Client: What surface of the target does the binder cover?

Consultant: The target is a thioredoxin domain-containing protein from a viral metagenome. The surface in question combines acidic loops, a loop bearing tryptophan and cysteine, and a helix with aromatic side chains. All structures and binding outcomes here are computed, not measured.

Client: The binder is a nanobody, and both chains are numbered sequentially.

Target: MPQPIIEDTISLQAFLDLLKTNQGLIILKFGAEWCGPCKKIEQQVYAGFNQMPMNVQPIIVDVDDSFELYAFLKSKKMVKSIPTLLCYEKGNVSYVPDHVVVGANVDEINTFFQECFNKAKDLLH

Starting binder: QVQLQESGGGLVQAGGSLRLSCAASEHIPGVVVEGWFRQAPGKEREFVAAINTKIDTTYYADSVKGRFTISRDNAKRTQYLQMSSLKPEDTAVYYCAAKVASRTRRRSRKFQYWGQGTQVTVSS

Here is the predicted structure of the unmutated complex.
Amino acid sequence: MPQPIIEDTISLQAFLDLLKTNQGLIILKFGAEWCGPCKKIEQQVYAGFNQMPMNVQPIIVDVDDSFELYAFLKSKKMVKSIPTLLCYEKGNVSYVPDHVVVGANVDEINTFFQECFNKAKDLLH
Amino acid sequence: QVQLQESGGGLVQAGGSLRLSCAASEHIPGVVVEGWFRQAPGKEREFVAAINTKIDTTYYADSVKGRFTISRDNAKRTQYLQMSSLKPEDTAVYYCAAKVASRTRRRSRKFQYWGQGTQVTVSS
């Protein structure tokens, strides 16, 4: 069971602070209530998060509420569109993600979560 | 109390253009998103376009990308949806909406302000 999903508004600074205490993976999912493709993958993303080990911190980022964080990452070209998932591994304290998946393709999202799962398991040992 | 009002709807031939306007009766404090939705008869309301008012980032449904443009005029408290290359499947009632920023409560992400709608009919 991973850490509880963070869904509250998160600032850029709060995100950068979380990176410093990351014990495994931090996984961000960027979306919005009005985003159709985001809704299509919602169940898959939630299932993927819930399958992660205890050293994984899932975060759901609403681009309307957490607009400071989204704008920063977009200005750095780390996020271009929604939905997007970003993964940051333990030891990465920069805004540059270790793994990325963009869009709502089921197979690509499954691959992303499998990569994250394997890495998270490795970091537990 | 605060009202959003759409205008600019009507009948247009396929391939034509319309510009919808959405005016607020007064300033709405804390608005972070202004958007457009549409509802065809017998269908659920669907997202069309949105603009984040803090960073001017725009979003579009795939069905309208490249054909529709959302914009705003802060001085007039008005947002616009420019619709071009219209198709019969764009026929619907179009609603404007506005979202005020959520507090730290994790699930309060809904649009709170809605217009009454304006009919757009695209004939073939």
């Amino acid at each position: 069971m991973p850490q509880p999903i963070i869904e509250d508004t998160i600032s850029l600074q709060a995100f950068l602070d979380l990176l410093k205490t990351n014990q495994g993976l931090i996984i961000l999912k960027f979306g919005a209530e009005w985003c159709g493709p985001c809704k299509k993958i919602e169940q898959q993303v939630y299932a993927g998060f819930n399958q992660m080990p205890m050293n994984v911190q899932p975060i759901i980022v609403d681009v309307d509420d957490s607009f400071e964080l989204y704008a920063f990452l977009k200005s750095k070209k780390m996020v271009k569109s929604i939905p997007t998932l970003l993964c940051y591994e333990k030891g990465n304290v920069s805004y540059v993600p270790d793994h990325v998946v963009v869009g709502a393709n089921v197979d690509e999202i499954n691959t992303f979560f499998q990569e994250c799962f394997n890495k998270a398991k490795d970091l537990l040992h | 109390q605060v009202q959003l009002q759409e205008s600019g709807g009507g009948l247009v031939q396929a391939g034509g253009s319309l510009r919808l306007s959405c005016a607020a009766s007064e300033h709405i404090p804390g608005v972070v998103v202004e958007g457009w939705f549409r509802q065809a008869p017998g269908k659920e309301r669907e997202f069309v376009a949105a603009i984040n008012t803090k960073i001017d980032t725009t979003y579009y449904a795939d069905s309208v990308k490249g054909r529709f443009t959302i914009s705003r005029d802060n001085a007039k408290r008005t947002q616009y949806l420019q619709m071009s290359s219209l198709k019969p499947e764009d026929t619907a009632v179009y609603y404007c909406a506005a979202k005020v920023a959520s507090r730290t409560r994790r699930r309060s992400r809904k649009f709170q302000y809605w217009g009454q709608g304006t009919q757009v009919t695209v004939s073939s």

What does S108G, in CDR3, do to binding?

Consultant: The starting design has no reliable pose, so Ser108 has no known partner. Predicted binding holds about steady. The variant is just as hard to place, and the starting design stays.

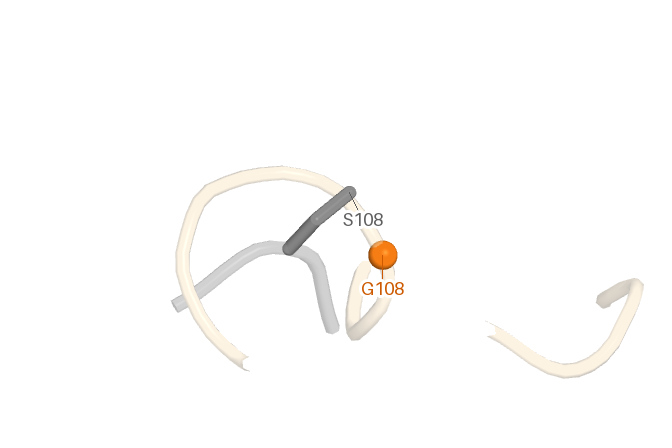
S108G, with no target residue near enough to draw; close-ups show old side chains gray, new ones orange and target residues blue. The close-ups each come from a single predicted structure, whose polar contacts are dashed; the discussion ignores those that don't recur across predictions.

Client: If Y59W+T104I were made, in CDR2 and CDR3, would binding suffer?

Consultant: Neither original residue has assignable contacts. Yes, binding is predicted to suffer. With the pose still uncertain, no contact explains why.

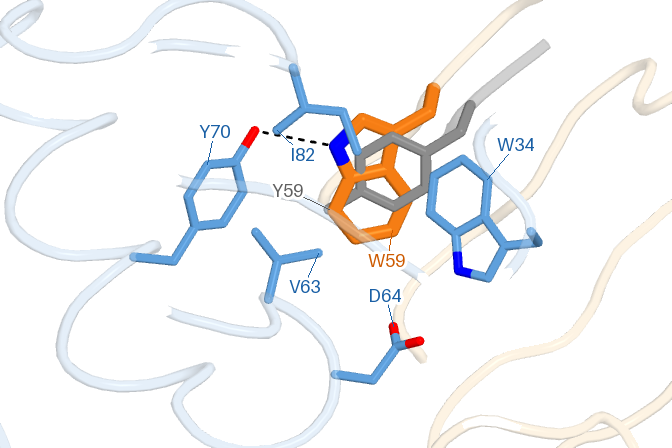
Y59W with target Trp34, Asp64 and Tyr70.

Client: Would I55M+T57S+R105F+S108N, in the same loops, be worth keeping?

Consultant: Again, the old contacts are unknown. No, predicted binding declines. No dependable pose emerges, and the mutations' effects cannot be separated.

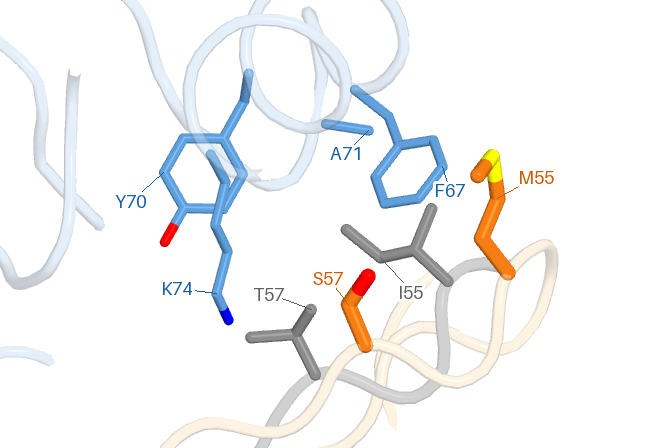
I55M+T57S with target Phe67, Tyr70, Ala71 and Lys74.

Client: For my report, what is the expected effect of T53W+F111L, in CDR2 and CDR3?

Consultant: Thr53 and Phe111 likewise lack known partners. The pair is expected to enhance binding greatly and becomes the best design so far. A credible pose appears, yet neither Trp53 nor Leu111 touches the target consistently. They may shape the binder's loops, but neither can be credited alone.

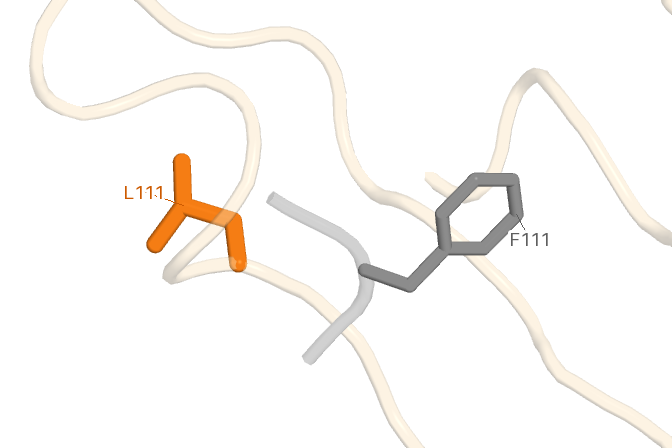
F111L, with the old binder laid onto the new pose and no target residue near enough to draw.

Client: How would A101P change engagement? In CDR3, Ala101 rests against target Phe67.

Consultant: It strengthens predicted engagement and is carried forward. Pro101 keeps Phe67 and also reaches target Asp65, while binder Arg109 and Leu111 settle against target Glu33 and Trp34, respectively. Proline's ring restricts the backbone, so it probably holds CDR3 in a shape that fits.

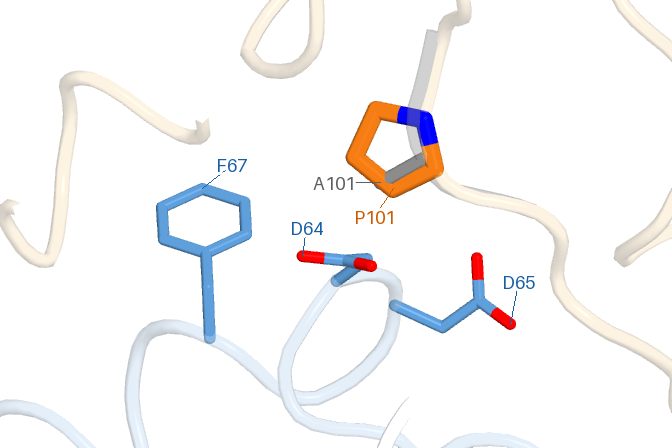
A101P with target Asp64, Asp65 and Phe67.

Client: What does N52R+Y59K+T104N+S108R do to binding?

Consultant: Binder Asn52 and Tyr59 both hydrogen-bond to target Asp64, and Tyr59 also lies against Ala32, Trp34 and Cys35. Binder Thr104 contacts target Asp8, while Ser108 grazes Glu33 and Asp65. The variant sharply weakens predicted binding and has no reliable pose. Added positive charge might seem to suit an acidic surface, but it probably cannot replace closely fitted hydrogen bonds and packing.

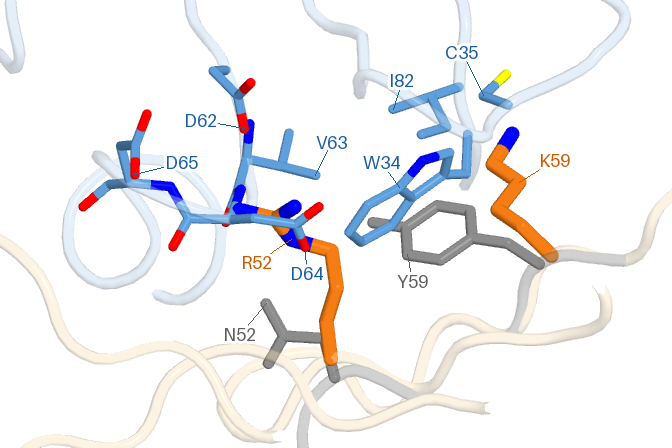
N52R+Y59K laid onto the earlier pose, with target Trp34, Asp62, Asp64 and Asp65.

Client: In CDR1, Val32 touches target Phe67. If V32Y were made, would binding suffer?

Consultant: Yes, heavily, in the prediction. Tyr32 still meets Phe67, but binder Lys99 moves its salt bridge from target Asp65 to Glu33. Binder Pro101 loses Asp65, and Arg109 loses its packing on Glu33. The bulky ring seems to displace CDR3.

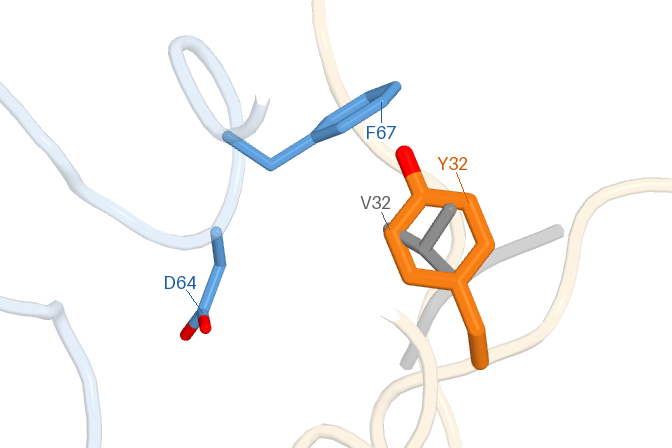
V32Y with target Asp64 and Phe67.

Client: Would I55A+R103G be worth keeping?

Consultant: Ile55 nestles among target Val63, Phe67, Tyr70 and Ala71, with a backbone hydrogen bond to Lys74. Arg103 bonds backbone to backbone with target Thr9. No, predicted binding falls steeply. Both bonds survive, but Ala55 packs only against Tyr70. Binder Ser102 loses its bond to Thr9, and Lys99 again trades Asp65 for Glu33. Reduced hydrophobic contact and a looser CDR3 may both contribute.

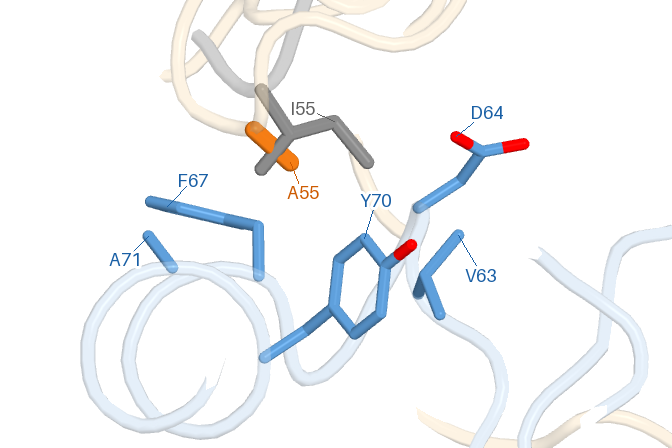
I55A with target Val63, Phe67, Tyr70 and Ala71.

Client: In brief, what should I expect from P101G+R103S?

Consultant: Pro101 sits against target Asp65 and Phe67, and Arg103 makes that backbone bond to Thr9. The pair is expected to diminish binding greatly. Gly101 only brushes Asp64 and Asp65, and Ser103 has no lasting contact. That fits the idea that CDR3 needs stiffness, although neither mutation is isolated.

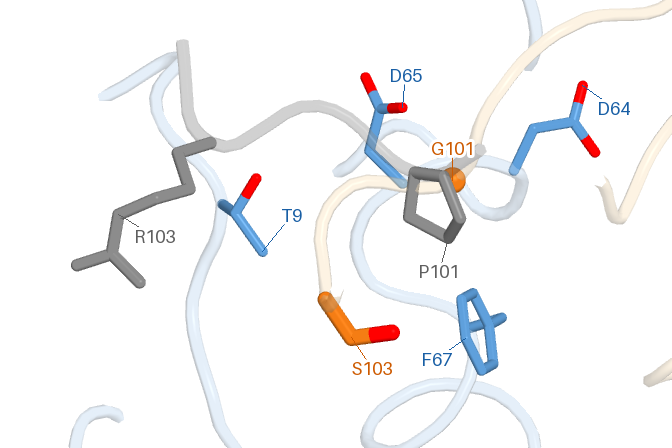
P101G+R103S with target Thr9, Asp65 and Phe67.

Client: How would T57I change engagement? Thr57, in CDR2, makes no consistent target contact.

Consultant: It strengthens modelled engagement, giving the new best design so far. Ile57 reaches target Tyr70 and Ile82. Isoleucine keeps threonine's branching but is longer and nonpolar, which likely suits those hydrophobic neighbors.

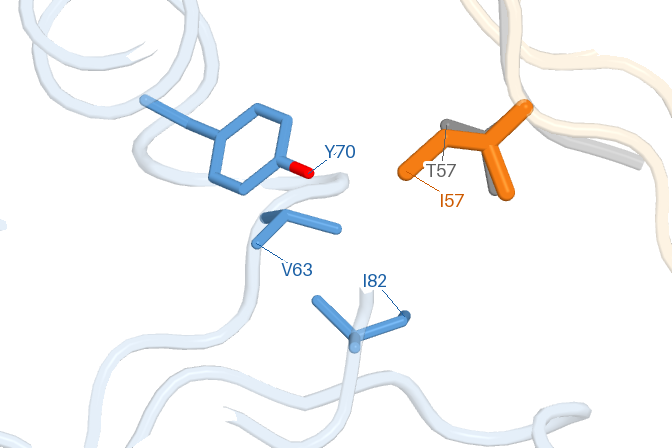
T57I with target Val63, Tyr70 and Ile82.

Client: What does V32P+I57S+R103G+L111F do to binding?

Consultant: On the target, Val32 touches Phe67, Ile57 covers Tyr70 and Ile82, Arg103 bonds to Thr9, and Leu111 meets Trp34. Predicted binding weakens drastically, and the pose becomes uncertain. Small, polar Ser57 plausibly forfeits the packing just gained, but any of these mutations could contribute.

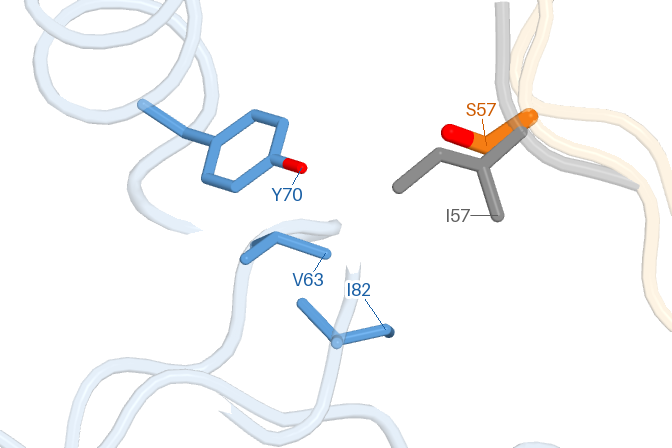
I57S laid onto the earlier pose, with target Val63, Tyr70 and Ile82.

Client: If E34K+I55V+R109H+K110E were made, would binding suffer?

Consultant: Binder Glu34 and Lys110 have no stable target contacts, and Ile55 still sits by Val63, Phe67, Tyr70 and Ala71. Arg109 forms a salt bridge with target Glu33 but lies near the like-charged Lys39. No, binding is predicted to improve, and all four are carried forward.

Val55 keeps Tyr70, Ala71 and the bond to Lys74. His109 rests on Glu33 without the nearby repulsion, while Lys34 and Glu110 make no steady contact. Binder Arg105 gains a salt bridge with target Glu42, Ser108 a hydrogen bond to Asp65, and Lys99 packing on Trp34. CDR3 may be better seated, though no single mutation can claim the gain.

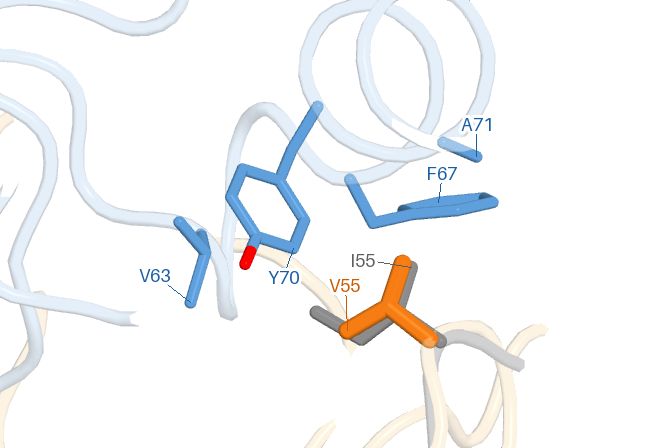
I55V with target Val63, Phe67, Tyr70 and Ala71.

Client: Would Y59D be worth keeping? Tyr59 lies against target Ala32, Trp34, Cys35 and Asp64, and hydrogen-bonds to the last.

Consultant: No, predicted binding drops severely and no convincing pose remains. Aspartate removes the ring and would put a negative charge near Asp64, both probably harmful.

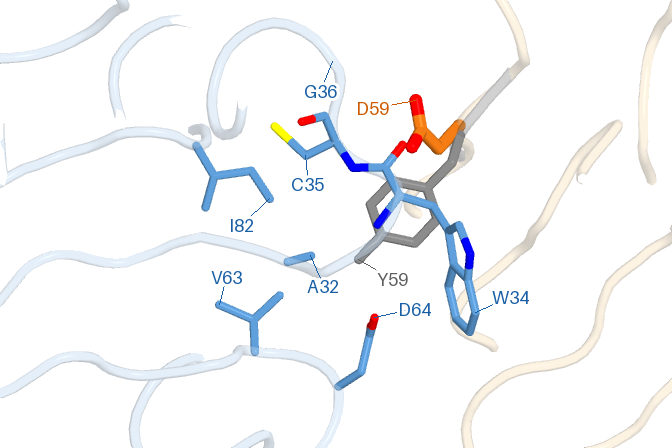
Y59D laid onto the earlier pose, with target Ala32, Trp34, Cys35 and Asp64.

Client: For the report, what about K54M? In CDR2, Lys54 leans on target Phe67.

Consultant: It is expected to diminish binding. Met54 still touches Phe67, and binder His109 gains a hydrogen bond to Glu33. However, binder Arg105 and Ser108 lose theirs to target Tyr46 and Asp65, and Lys99 leaves Trp34. Lysine's charge may help on this acidic target, but the local contact does not explain these distant shifts.

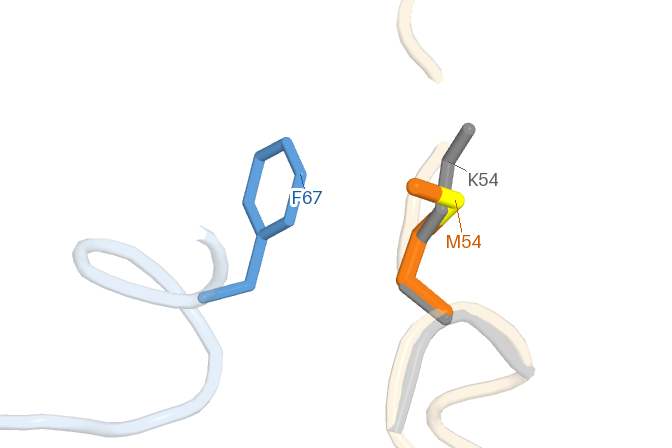
K54M with target Phe67.

Client: How would Y59V change engagement, given the same Tyr59 contacts around Trp34 and Asp64?

Consultant: It greatly weakens predicted engagement, again leaving no trustworthy pose. Valine is uncharged, so repulsion alone cannot explain the losses here. Tyrosine's reach, ring and hydroxyl probably matter together.

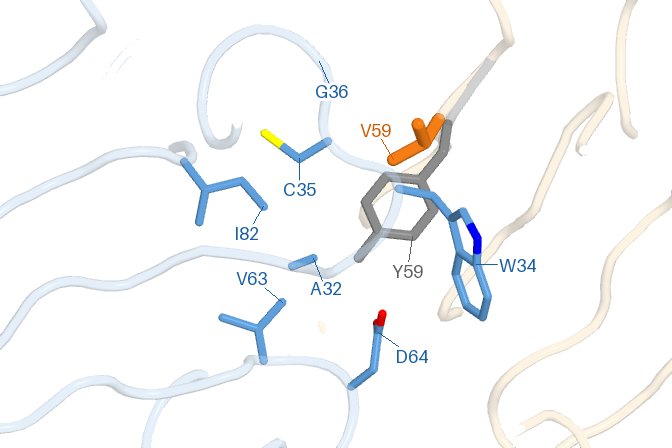
Y59V laid onto the earlier pose, with target Ala32, Trp34, Cys35 and Asp64.

Client: What does D56M do? Asp56, in CDR2, only skims target Lys74.

Consultant: Nothing notable; predicted binding holds steady and Asp56 stays. Met56 skims Lys74 too, suggesting that this side chain contributes little.

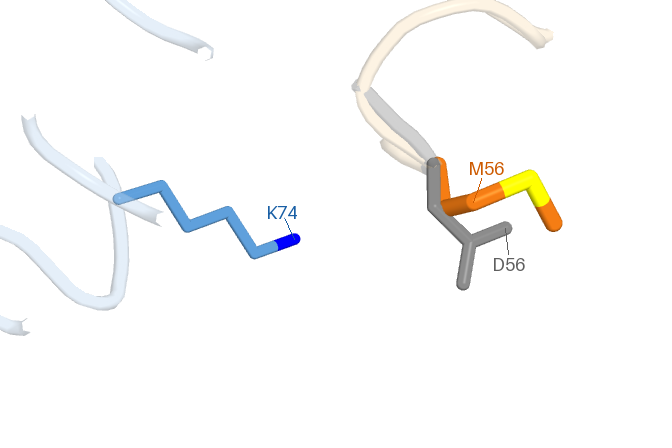
D56M with target Lys74.

Client: If K54R+V55I+H109R+L111F were made, would binding suffer?

Consultant: On the target, Lys54 touches Phe67, Val55 holds Tyr70, Ala71 and Lys74, His109 meets Glu33, and Leu111 meets Trp34. Yes, it is predicted to suffer badly. Arg54 keeps Phe67, Ile55 packs on Phe67 and Ala71, and Phe111 hardly reaches Trp34. Arg109 turns to target Glu7, Asp62 and Asp65, forming a salt bridge with the last. Binder Asn52 loses its hydrogen bonds to Val63 and Asp64, and Ile57 leaves Ile82. The binder appears to shift, and its new salt bridges seem not to compensate.

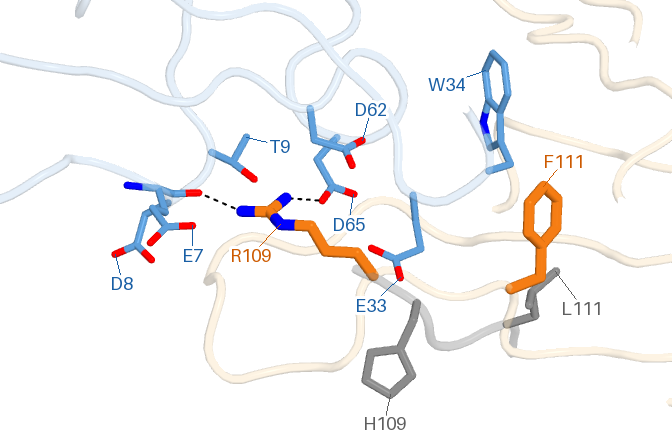
H109R+L111F with target Glu7, Glu33, Trp34, Asp62 and Asp65.

Client: Which design is best overall?

Consultant: The one carrying E34K+T53W+I55V+T57I+A101P+R109H+K110E+F111L. It has a confident modelled interface and is predicted to bind far better than the start.

Final binder: QVQLQESGGGLVQAGGSLRLSCAASEHIPGVVVKGWFRQAPGKEREFVAAINWKVDITYYADSVKGRFTISRDNAKRTQYLQMSSLKPEDTAVYYCAAKVPSRTRRRSHELQYWGQGTQVTVSS

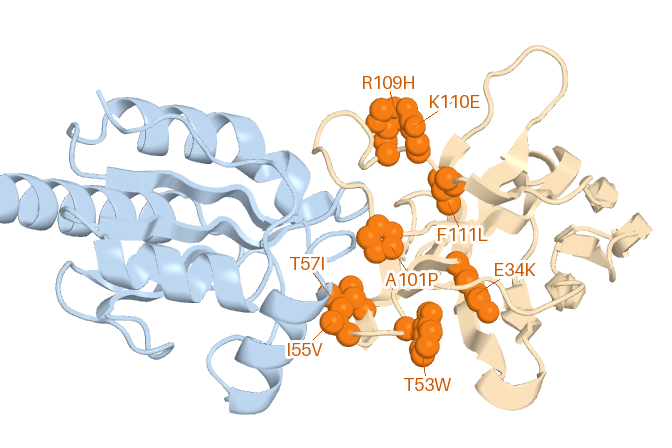
The whole final complex, target pale blue and binder pale orange, with side chains that differ from the start as orange spheres.

Client: So what does this target want from a binder?

Consultant: The predictions favor tyrosine at binder position 59, beside target Trp34, with Tyr59 and Asn52 both hydrogen-bonding to Asp64. Binder Leu111 and framework Phe37 and Phe47 also surround Trp34. The hydrophobic patch around target Tyr70 suits branched nonpolar residues, Val55 and Ile57, while Phe67 suits compact Val32 and Pro101 alongside Lys54.

In CDR3, they favor a stiff loop, with Ser102 and Arg103 bonding through their backbones to target Thr9. Positive charges need specific partners: Lys99 with target Asp65, and Arg105 with Glu7 and Glu42. Trp53 and His109 are worth retaining, though both arrive with other mutations.

The predictions argue against replacing Tyr59, a large ring at 32, or methionine at 54. Less certainly, since the evidence comes from combined mutations, they disfavor very small side chains at 55 or 57, glycine at 101 or 103, and phenylalanine at 111.